# Shaping a minibinder for a Niabella response regulatory domain

A tyrosine beside a stretch of aliphatic side chains marks the binding site on the target, a response regulatory domain-containing protein from Niabella. The binder is a helical protein of 93 residues. All structures and binding effects here come from computation, not experiment.

Target: MKKDVLIIEDDNDTGYLVAYVLKGAHYEVRRGASASDLEFELSAKLPDVILLDIMLPDGNGIDLCRKIKKSKLTSHIPVIIMSAHQSGNLEAARADGFINKTFRIMEVIASVKRVC

Starting binder: SPNFTEEEKKLIEKYKKEGLDVLADLTAILVEYLENKSFSEESKELFKKLEKEFEELEEKSKNIDDRSLKMIVQNTKNGIKEVKEYMEKIAKQ

Backbone model:
Amino acid sequence: MKKDVLIIEDDNDTGYLVAYVLKGAHYEVRRGASASDLEFELSAKLPDVILLDIMLPDGNGIDLCRKIKKSKLTSHIPVIIMSAHQSGNLEAARADGFINKTFRIMEVIASVKRVC
Amino acid sequence: SPNFTEEEKKLIEKYKKEGLDVLADLTAILVEYLENKSFSEESKELFKKLEKEFEELEEKSKNIDDRSLKMIVQNTKNGIKEVKEYMEKIAKQ
Repeated sequence: MKKDVLIIEDDNDTGYLVAYVLKGAHYEVRRGASASDLEFELSAKLPDVILLDIMLPDGNGIDLCRKIKKSKLTSHIPVIIMSAHQSGNLEAARADGFINKTFRIMEVIASVKRVC
Repeated sequence: SPNFTEEEKKLIEKYKKEGLDVLADLTAILVEYLENKSFSEESKELFKKLEKEFEELEEKSKNIDDRSLKMIVQNTKNGIKEVKEYMEKIAKQ
């Protein structure tokens, strides 16, 4: 059974690229563009991993990661922060991993495989 | 862009999908490498096909001023280079 990856990223081009890389790596992929989409997708079905952009139109991905980790319903779900900055800040709220948006394919695959 | 006809928009979406499909196949090759620490003959043959498909896509799309298409083509090109780097590294061992 394929692992389910939820990608929350408001930049459509970046979201498509990461989704197609993960599809090629044999993951099932769901996409959302906002904090509201994250809430909706979590209420519909819990994913095996969340890739979460820091900058969203209706929220901050770091704060959302903290909220995910505090809830008994979702705290078990690994969260990988996506950022345009070179280094993921470790204050990225108990995140389980980090992907730079200027990524190599292997970095995306390895980051997801490490936490799933 | 706002200046594209409906036919041009459909062609742009087709090219985007072609690029994304190549990127997905490149990823599958790298996943095989991660699992086996080698490239199968099937993957080497696929990579040659993907290089040719990408060269055709790059040529077909080079004069199309669509930001999304340009980004997809550039990232797919980077993926070609990435797989080639791994294959060359193994060949030197």

Binder helices 1 and 3 face the site. Each mutant is compared with the parent sequence, the best design up to that point.

## Mutant 1

What follows from Leu23 to Val with Leu26 to Phe, both in binder helix 1?

Prediction: The pair is predicted to impair binding severely. Leu23 normally rests on target Leu17, Val21 and Ile105, while Leu26 grazes Ile105. No reliable complex emerges, and either mutation could be responsible.

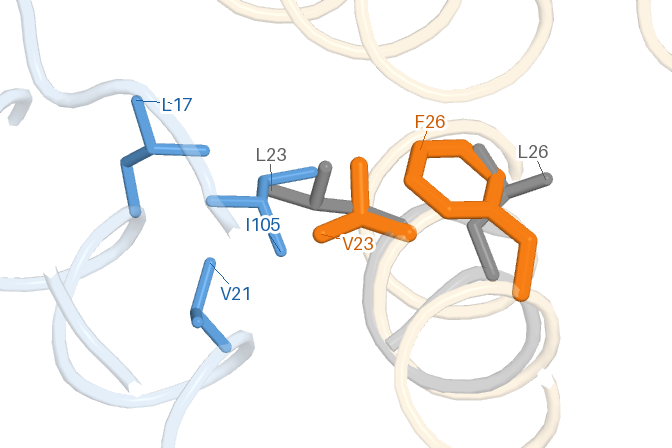
Leu23 to Val and Leu26 to Phe near target Leu17, Val21 and Ile105, with old side chains gray, new ones orange and target residues blue. These views use one predicted model apiece and draw its polar contacts as dashes; the description keeps to bonds found in a majority of the models.

## Mutant 2

How does Glu82 to Asp, in helix 3, fare?

Prediction: This is a poorer predicted binder. Glutamate lies against target Arg104 and Ile105 and hydrogen-bonds to the backbone of Ile105 and Met106. Aspartate forms a salt bridge with Arg104 but, one carbon shorter, apparently cannot reach that backbone.

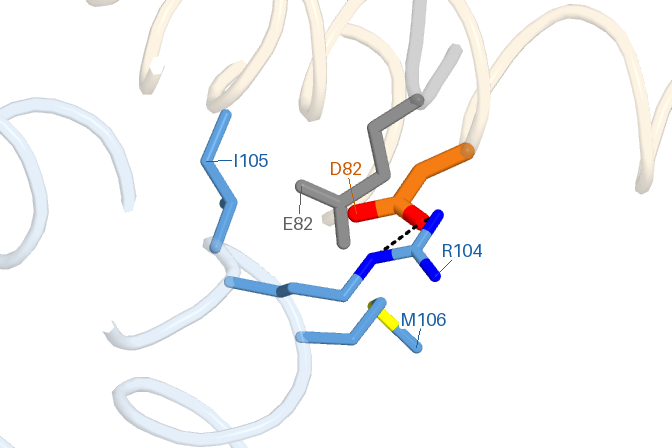
Glu82 to Asp with target Arg104, Ile105 and Met106.

## Mutant 3

What about Leu26 to Phe with Glu85 to Trp, in helix 3?

Prediction: Together they are predicted to diminish binding sharply. The binder's placement becomes uncertain. Tryptophan cannot replace Glu85's salt bridge to target Arg104, but Phe26 may also contribute.

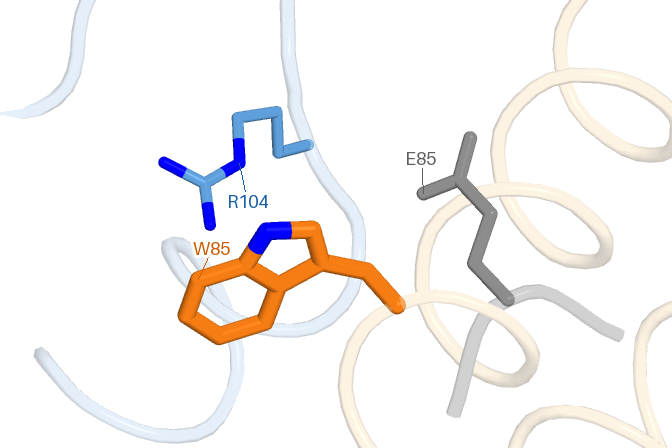
Glu85 to Trp beside target Arg104.

## Mutant 4

What do Ala24 to Asn and Thr27 to Phe do in helix 1?

Prediction: The mutant is a much poorer predicted binder. In the parent sequence, Ala24 meets target Tyr20, and Thr27 nestles among target Val21, Gly24, Ala25, Ile105 and Ile109. No convincing arrangement remains, perhaps because these close quarters cannot hold the larger pair.

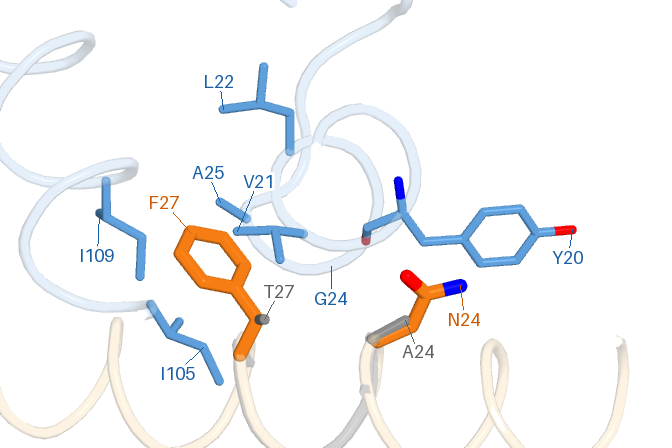
Ala24 to Asn and Thr27 to Phe, overlaid on the earlier pose, with target residues including Tyr20, Val21 and Ile105.

## Mutant 5

How does Leu23 to Met fare alongside Leu26 to Trp?

Prediction: These mutations are predicted to impair binding greatly. The leucines' contacts around target Ile105 give way to an unresolved pose. Both replacements are hydrophobic, so shape may be the obstacle.

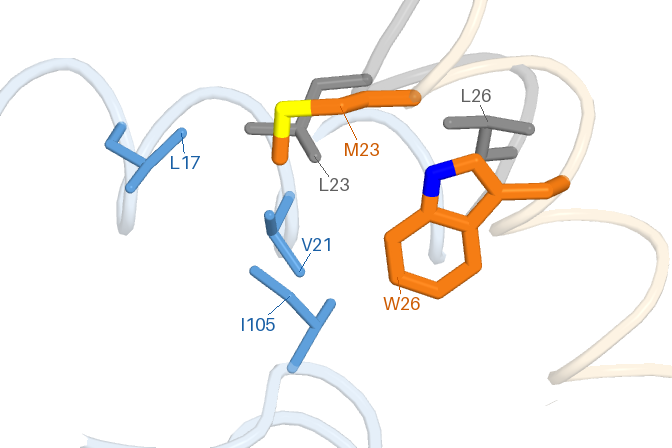
Leu23 to Met and Leu26 to Trp near target Leu17, Val21 and Ile105.

## Mutant 6

What is the effect of Ala28 to Leu, in helix 1?

Prediction: Leucine is predicted to diminish binding. Both side chains only brush target Gly24, so the contacts leave the loss unexplained.

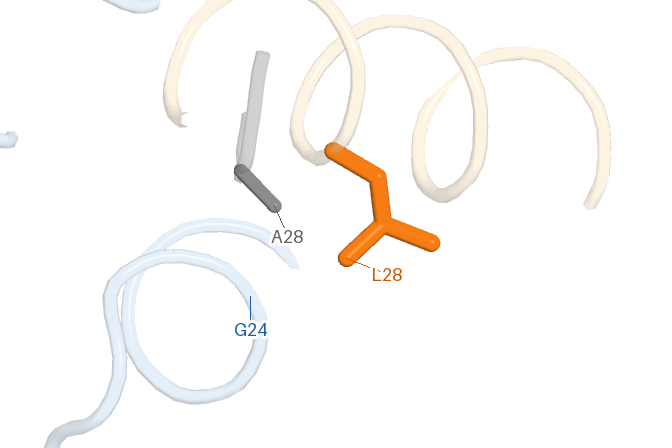
Ala28 to Leu near target Gly24.

## Mutant 7

What comes of Leu20 to Tyr with Leu30 to Ile, both in helix 1?

Prediction: A poorer predicted binder results. Binder position 20 keeps target Tyr16 and Leu17 but loses target Tyr20; position 30 keeps Ile105 but loses Met106. Binder Tyr33 picks up Met106, yet packing thins at binder Leu23 and Thr27, suggesting a looser fit.

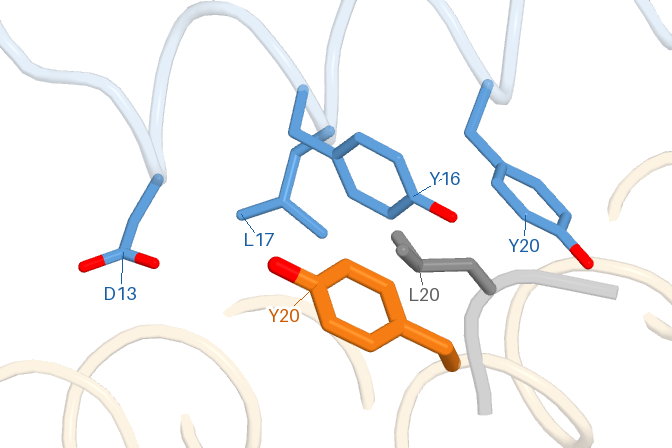
Leu20 to Tyr with target Asp13, Tyr16, Leu17 and Tyr20.

## Mutant 8

How do Leu34 to Glu, in helix 1, and Lys37 to Gly, in the following loop, fare?

Prediction: The pair is predicted to improve binding. Glu34 retains leucine's contact with target Met106 and adds a salt bridge to target Lys113. Neither residue at position 37 engages the target steadily. The bridge is a plausible cause, though not isolated. Both mutations enter the parent sequence.

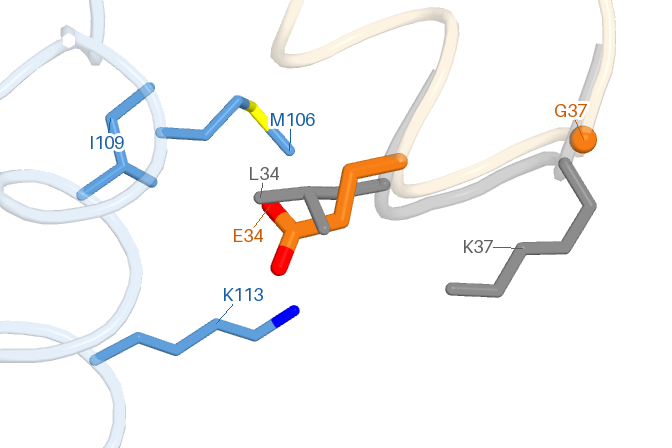
Leu34 to Glu and Lys37 to Gly with target Met106, Ile109 and Lys113.

## Mutant 9

What happens with Gly79 to Leu, in helix 3?

Prediction: It is predicted to impair binding heavily. Leucine presses on target Ile105, which glycine only skirts, but binder Thr27 and Leu30 lose that residue and Leu23 loses target Val21. The added bulk seems to wedge helix 1 away.

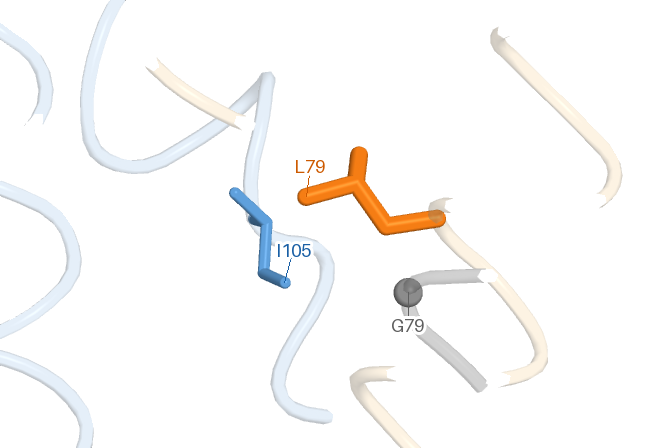
Gly79 to Leu beside target Ile105.

## Mutant 10

How does Ile72 to Phe, in helix 3, compare?

Prediction: Phenylalanine is predicted to boost binding. Isoleucine scarcely reaches target Leu17, whereas the ring covers both Leu17 and Asp13, probably filling spare room. Binder Val31 also gains target Ile109. Phe72 is carried forward.

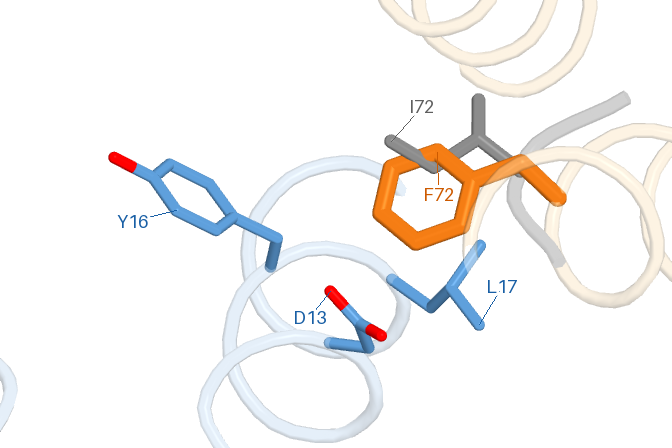
Ile72 to Phe with target Asp13, Tyr16 and Leu17.

## Mutant 11

What does Ala24 to Gly do?

Prediction: This mutant is a poorer predicted binder. Contact with target Tyr20 and Gly24 is marginal before and after. Glycine's low helix propensity is one possible explanation.

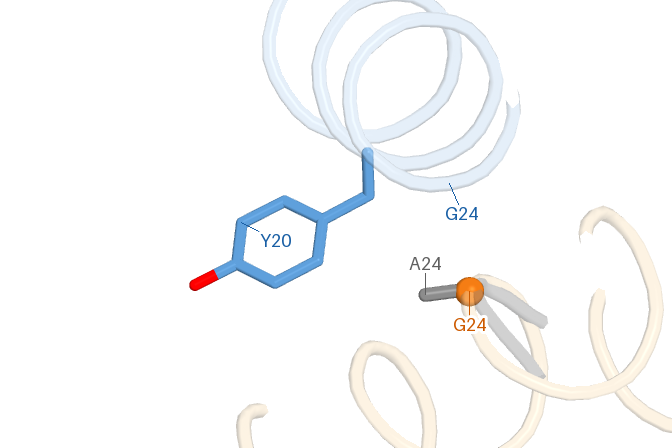
Ala24 to Gly near target Tyr20 and Gly24.

## Mutant 12

What results from Leu26 to Arg?

Prediction: Arginine is predicted to diminish binding drastically. Although Leu26 hardly meets target Ile105, replacing it leaves no dependable pose. Every mutant with Phe, Trp or Arg here shares that fate, so leucine may support the binder's own fold.

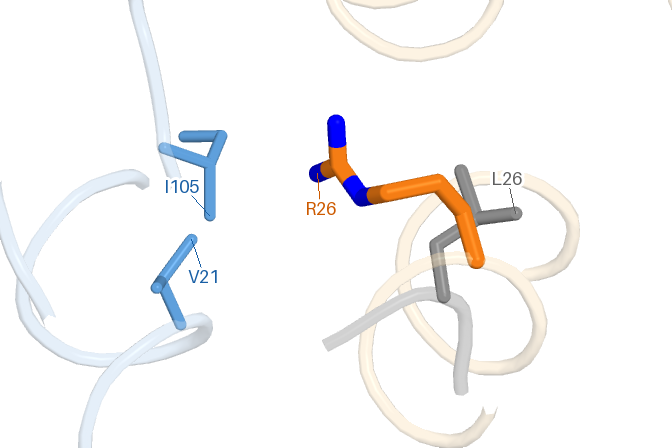
Leu26 to Arg near target Val21 and Ile105.

## Mutant 13

How does Leu23 to Thr fare?

Prediction: The mutation is predicted to impair binding. Leucine sits against target Val21 and Ile105; threonine merely grazes Val21. A short, polar side chain seems to underfill this hydrophobic patch.

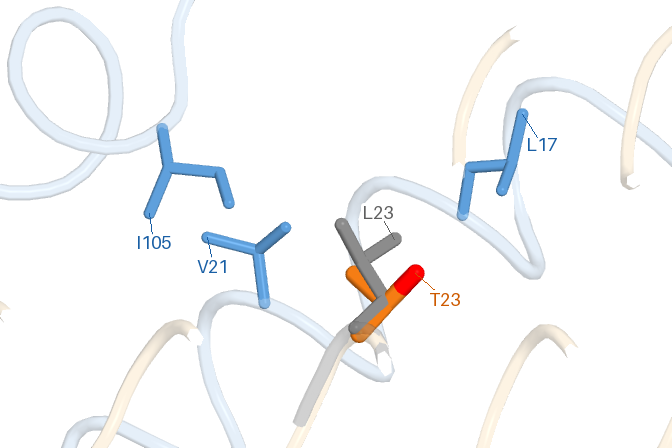
Leu23 to Thr with target Leu17, Val21 and Ile105.

## Mutant 14

What follows from Leu20 to Phe?

Prediction: It makes a far poorer predicted binder. The ring adds target Tyr16 to leucine's partners, Leu17 and Tyr20, and binder Lys16 pairs with target Asp13. However, binder Thr27 and Val31 both lose target Ile109, suggesting that helix 1 shifts.

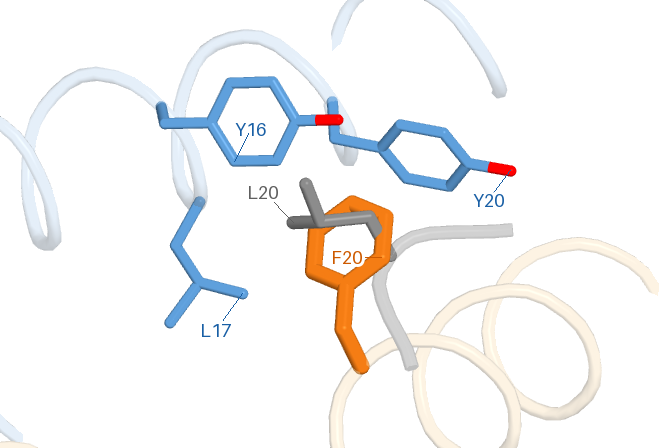
Leu20 to Phe with target Tyr16, Leu17 and Tyr20.

## Mutant 15

What is the effect of Lys16 to Ser, in helix 1?

Prediction: Serine is predicted to improve binding. Lysine lightly touches target Asp13, serine has no lasting partner, and binder Leu20 and Phe72 lose target Leu17. The contacts do not account for the gain. Ser16 joins the parent sequence.

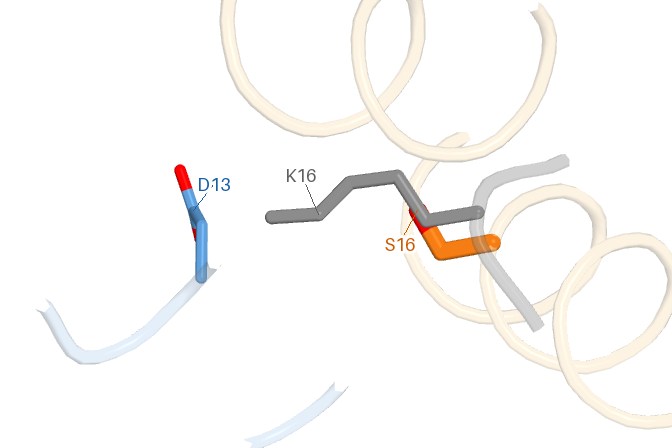
Lys16 to Ser near target Asp13.

## Mutant 16

What about Asn75 to Leu, in helix 3?

Prediction: This is predicted to diminish binding markedly. Leucine keeps asparagine's contact with target Leu17 and adds Phe103, while binder Arg67 pairs with target Asp11. But binder Leu23 loses Leu17, Thr27 loses Ala25 and Phe72 trades Asp13 for Leu17, so the interface may be seated less well.

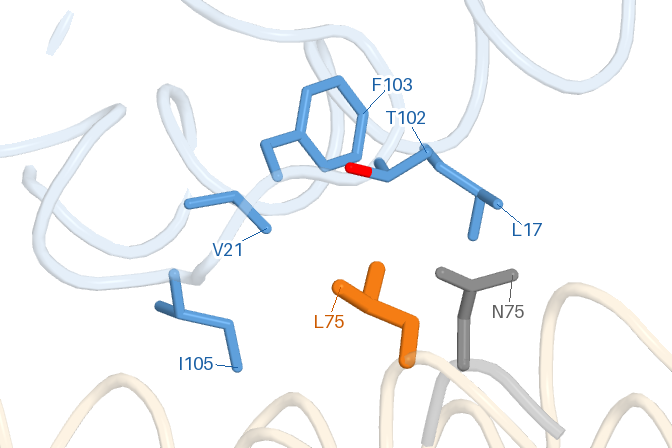
Asn75 to Leu with target residues including Leu17, Phe103 and Ile105.

## Mutant 17

How do Glu45 to Lys, in helix 2, and Ile80 to Val, in helix 3, fare?

Prediction: Predicted binding is essentially unchanged. Neither position holds a steady target contact, before or after, though target Leu17 exchanges binder Leu23 for Leu20 and Phe72. The pair is not kept.

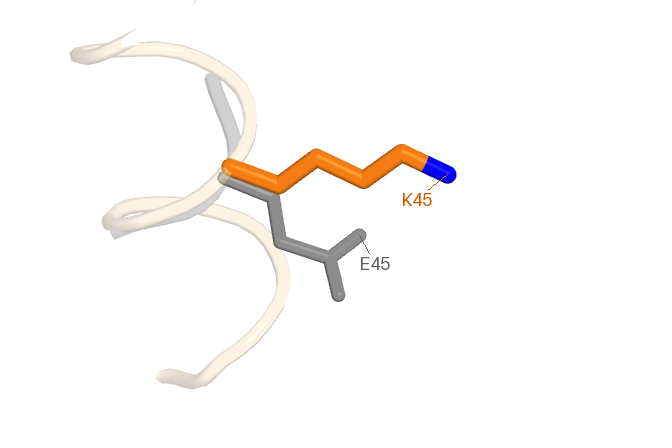
Glu45 to Lys, with no target residue close enough to draw.

## Mutant 18

What does Leu20 to Gln do?

Prediction: Glutamine is predicted to impair binding substantially. It stays against target Tyr20 and adds a hydrogen bond, but binder Ala24, Thr27 and Val31 lose target Tyr20, Ala25 and Ile109, respectively. As with the aromatic replacements, packing suffers farther along helix 1.

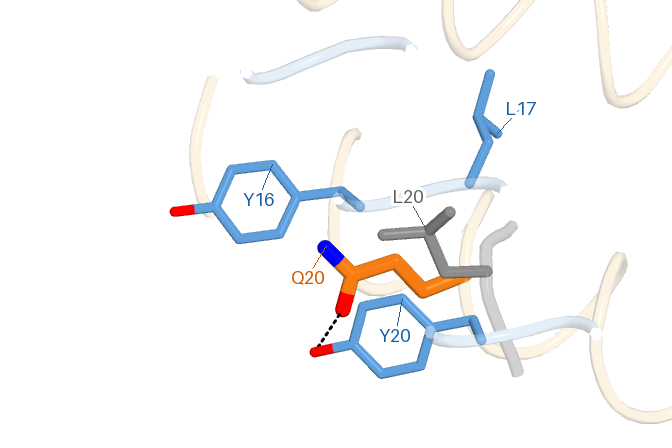
Leu20 to Gln with target Tyr16, Leu17 and Tyr20.

## Mutant 19

What comes of Ser68 to Lys, in helix 3?

Prediction: The result is a much poorer predicted binder. Serine hydrogen-bonds to target Asp13; lysine leans on it without forming a salt bridge, and binder Met71 loses target Thr14. Short reach appears to matter more here than opposite charge.

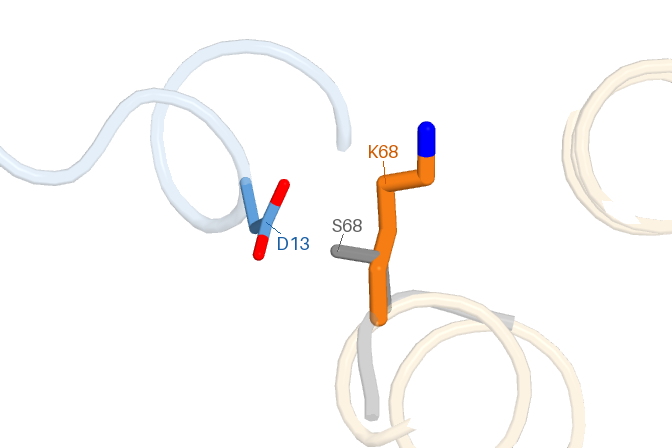
Ser68 to Lys beside target Asp13.

## What this target wants

The best design is mutant 15, combining Lys16 to Ser, Leu34 to Glu, Lys37 to Gly and Ile72 to Phe. It is a far better predicted binder than the start, with a confidently modelled interface.

Final binder: SPNFTEEEKKLIEKYSKEGLDVLADLTAILVEYEENGSFSEESKELFKKLEKEFEELEEKSKNIDDRSLKMFVQNTKNGIKEVKEYMEKIAKQ

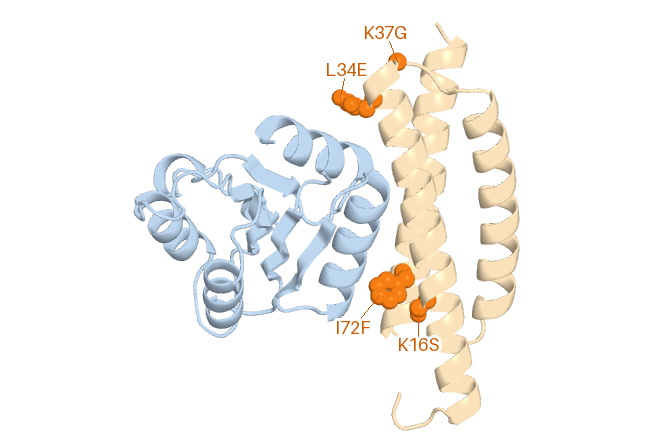
The final complex, with the target pale blue, the binder pale orange and side chains that differ from the start as orange spheres.

On binder helix 1, the predictions favor leucines at 20, 23 and 30 against target Tyr20, Leu17, Val21, Ile105 and Met106. They also favor keeping Leu26 and the compact Ala24, Thr27 and Ala28, with serine at 16. Glu34, tested only together with Gly37, supplies an acid for target Lys113.

On helix 3, they favor Ser68's hydrogen bond to target Asp13, an aromatic ring at 72 near Asp13 and Tyr16, Asn75 against Leu17, and glycine at 79 to leave room for Ile105. Glu82 has the length to reach the target backbone and, with Glu85, pairs with target Arg104.

The predictions argue against added bulk at binder positions 20, 28, 68 and 79, polar replacements at 20 and 23, leucine at 75 and a shorter acid at 82. A new contact is often a poor trade when it disturbs the packing along helix 1.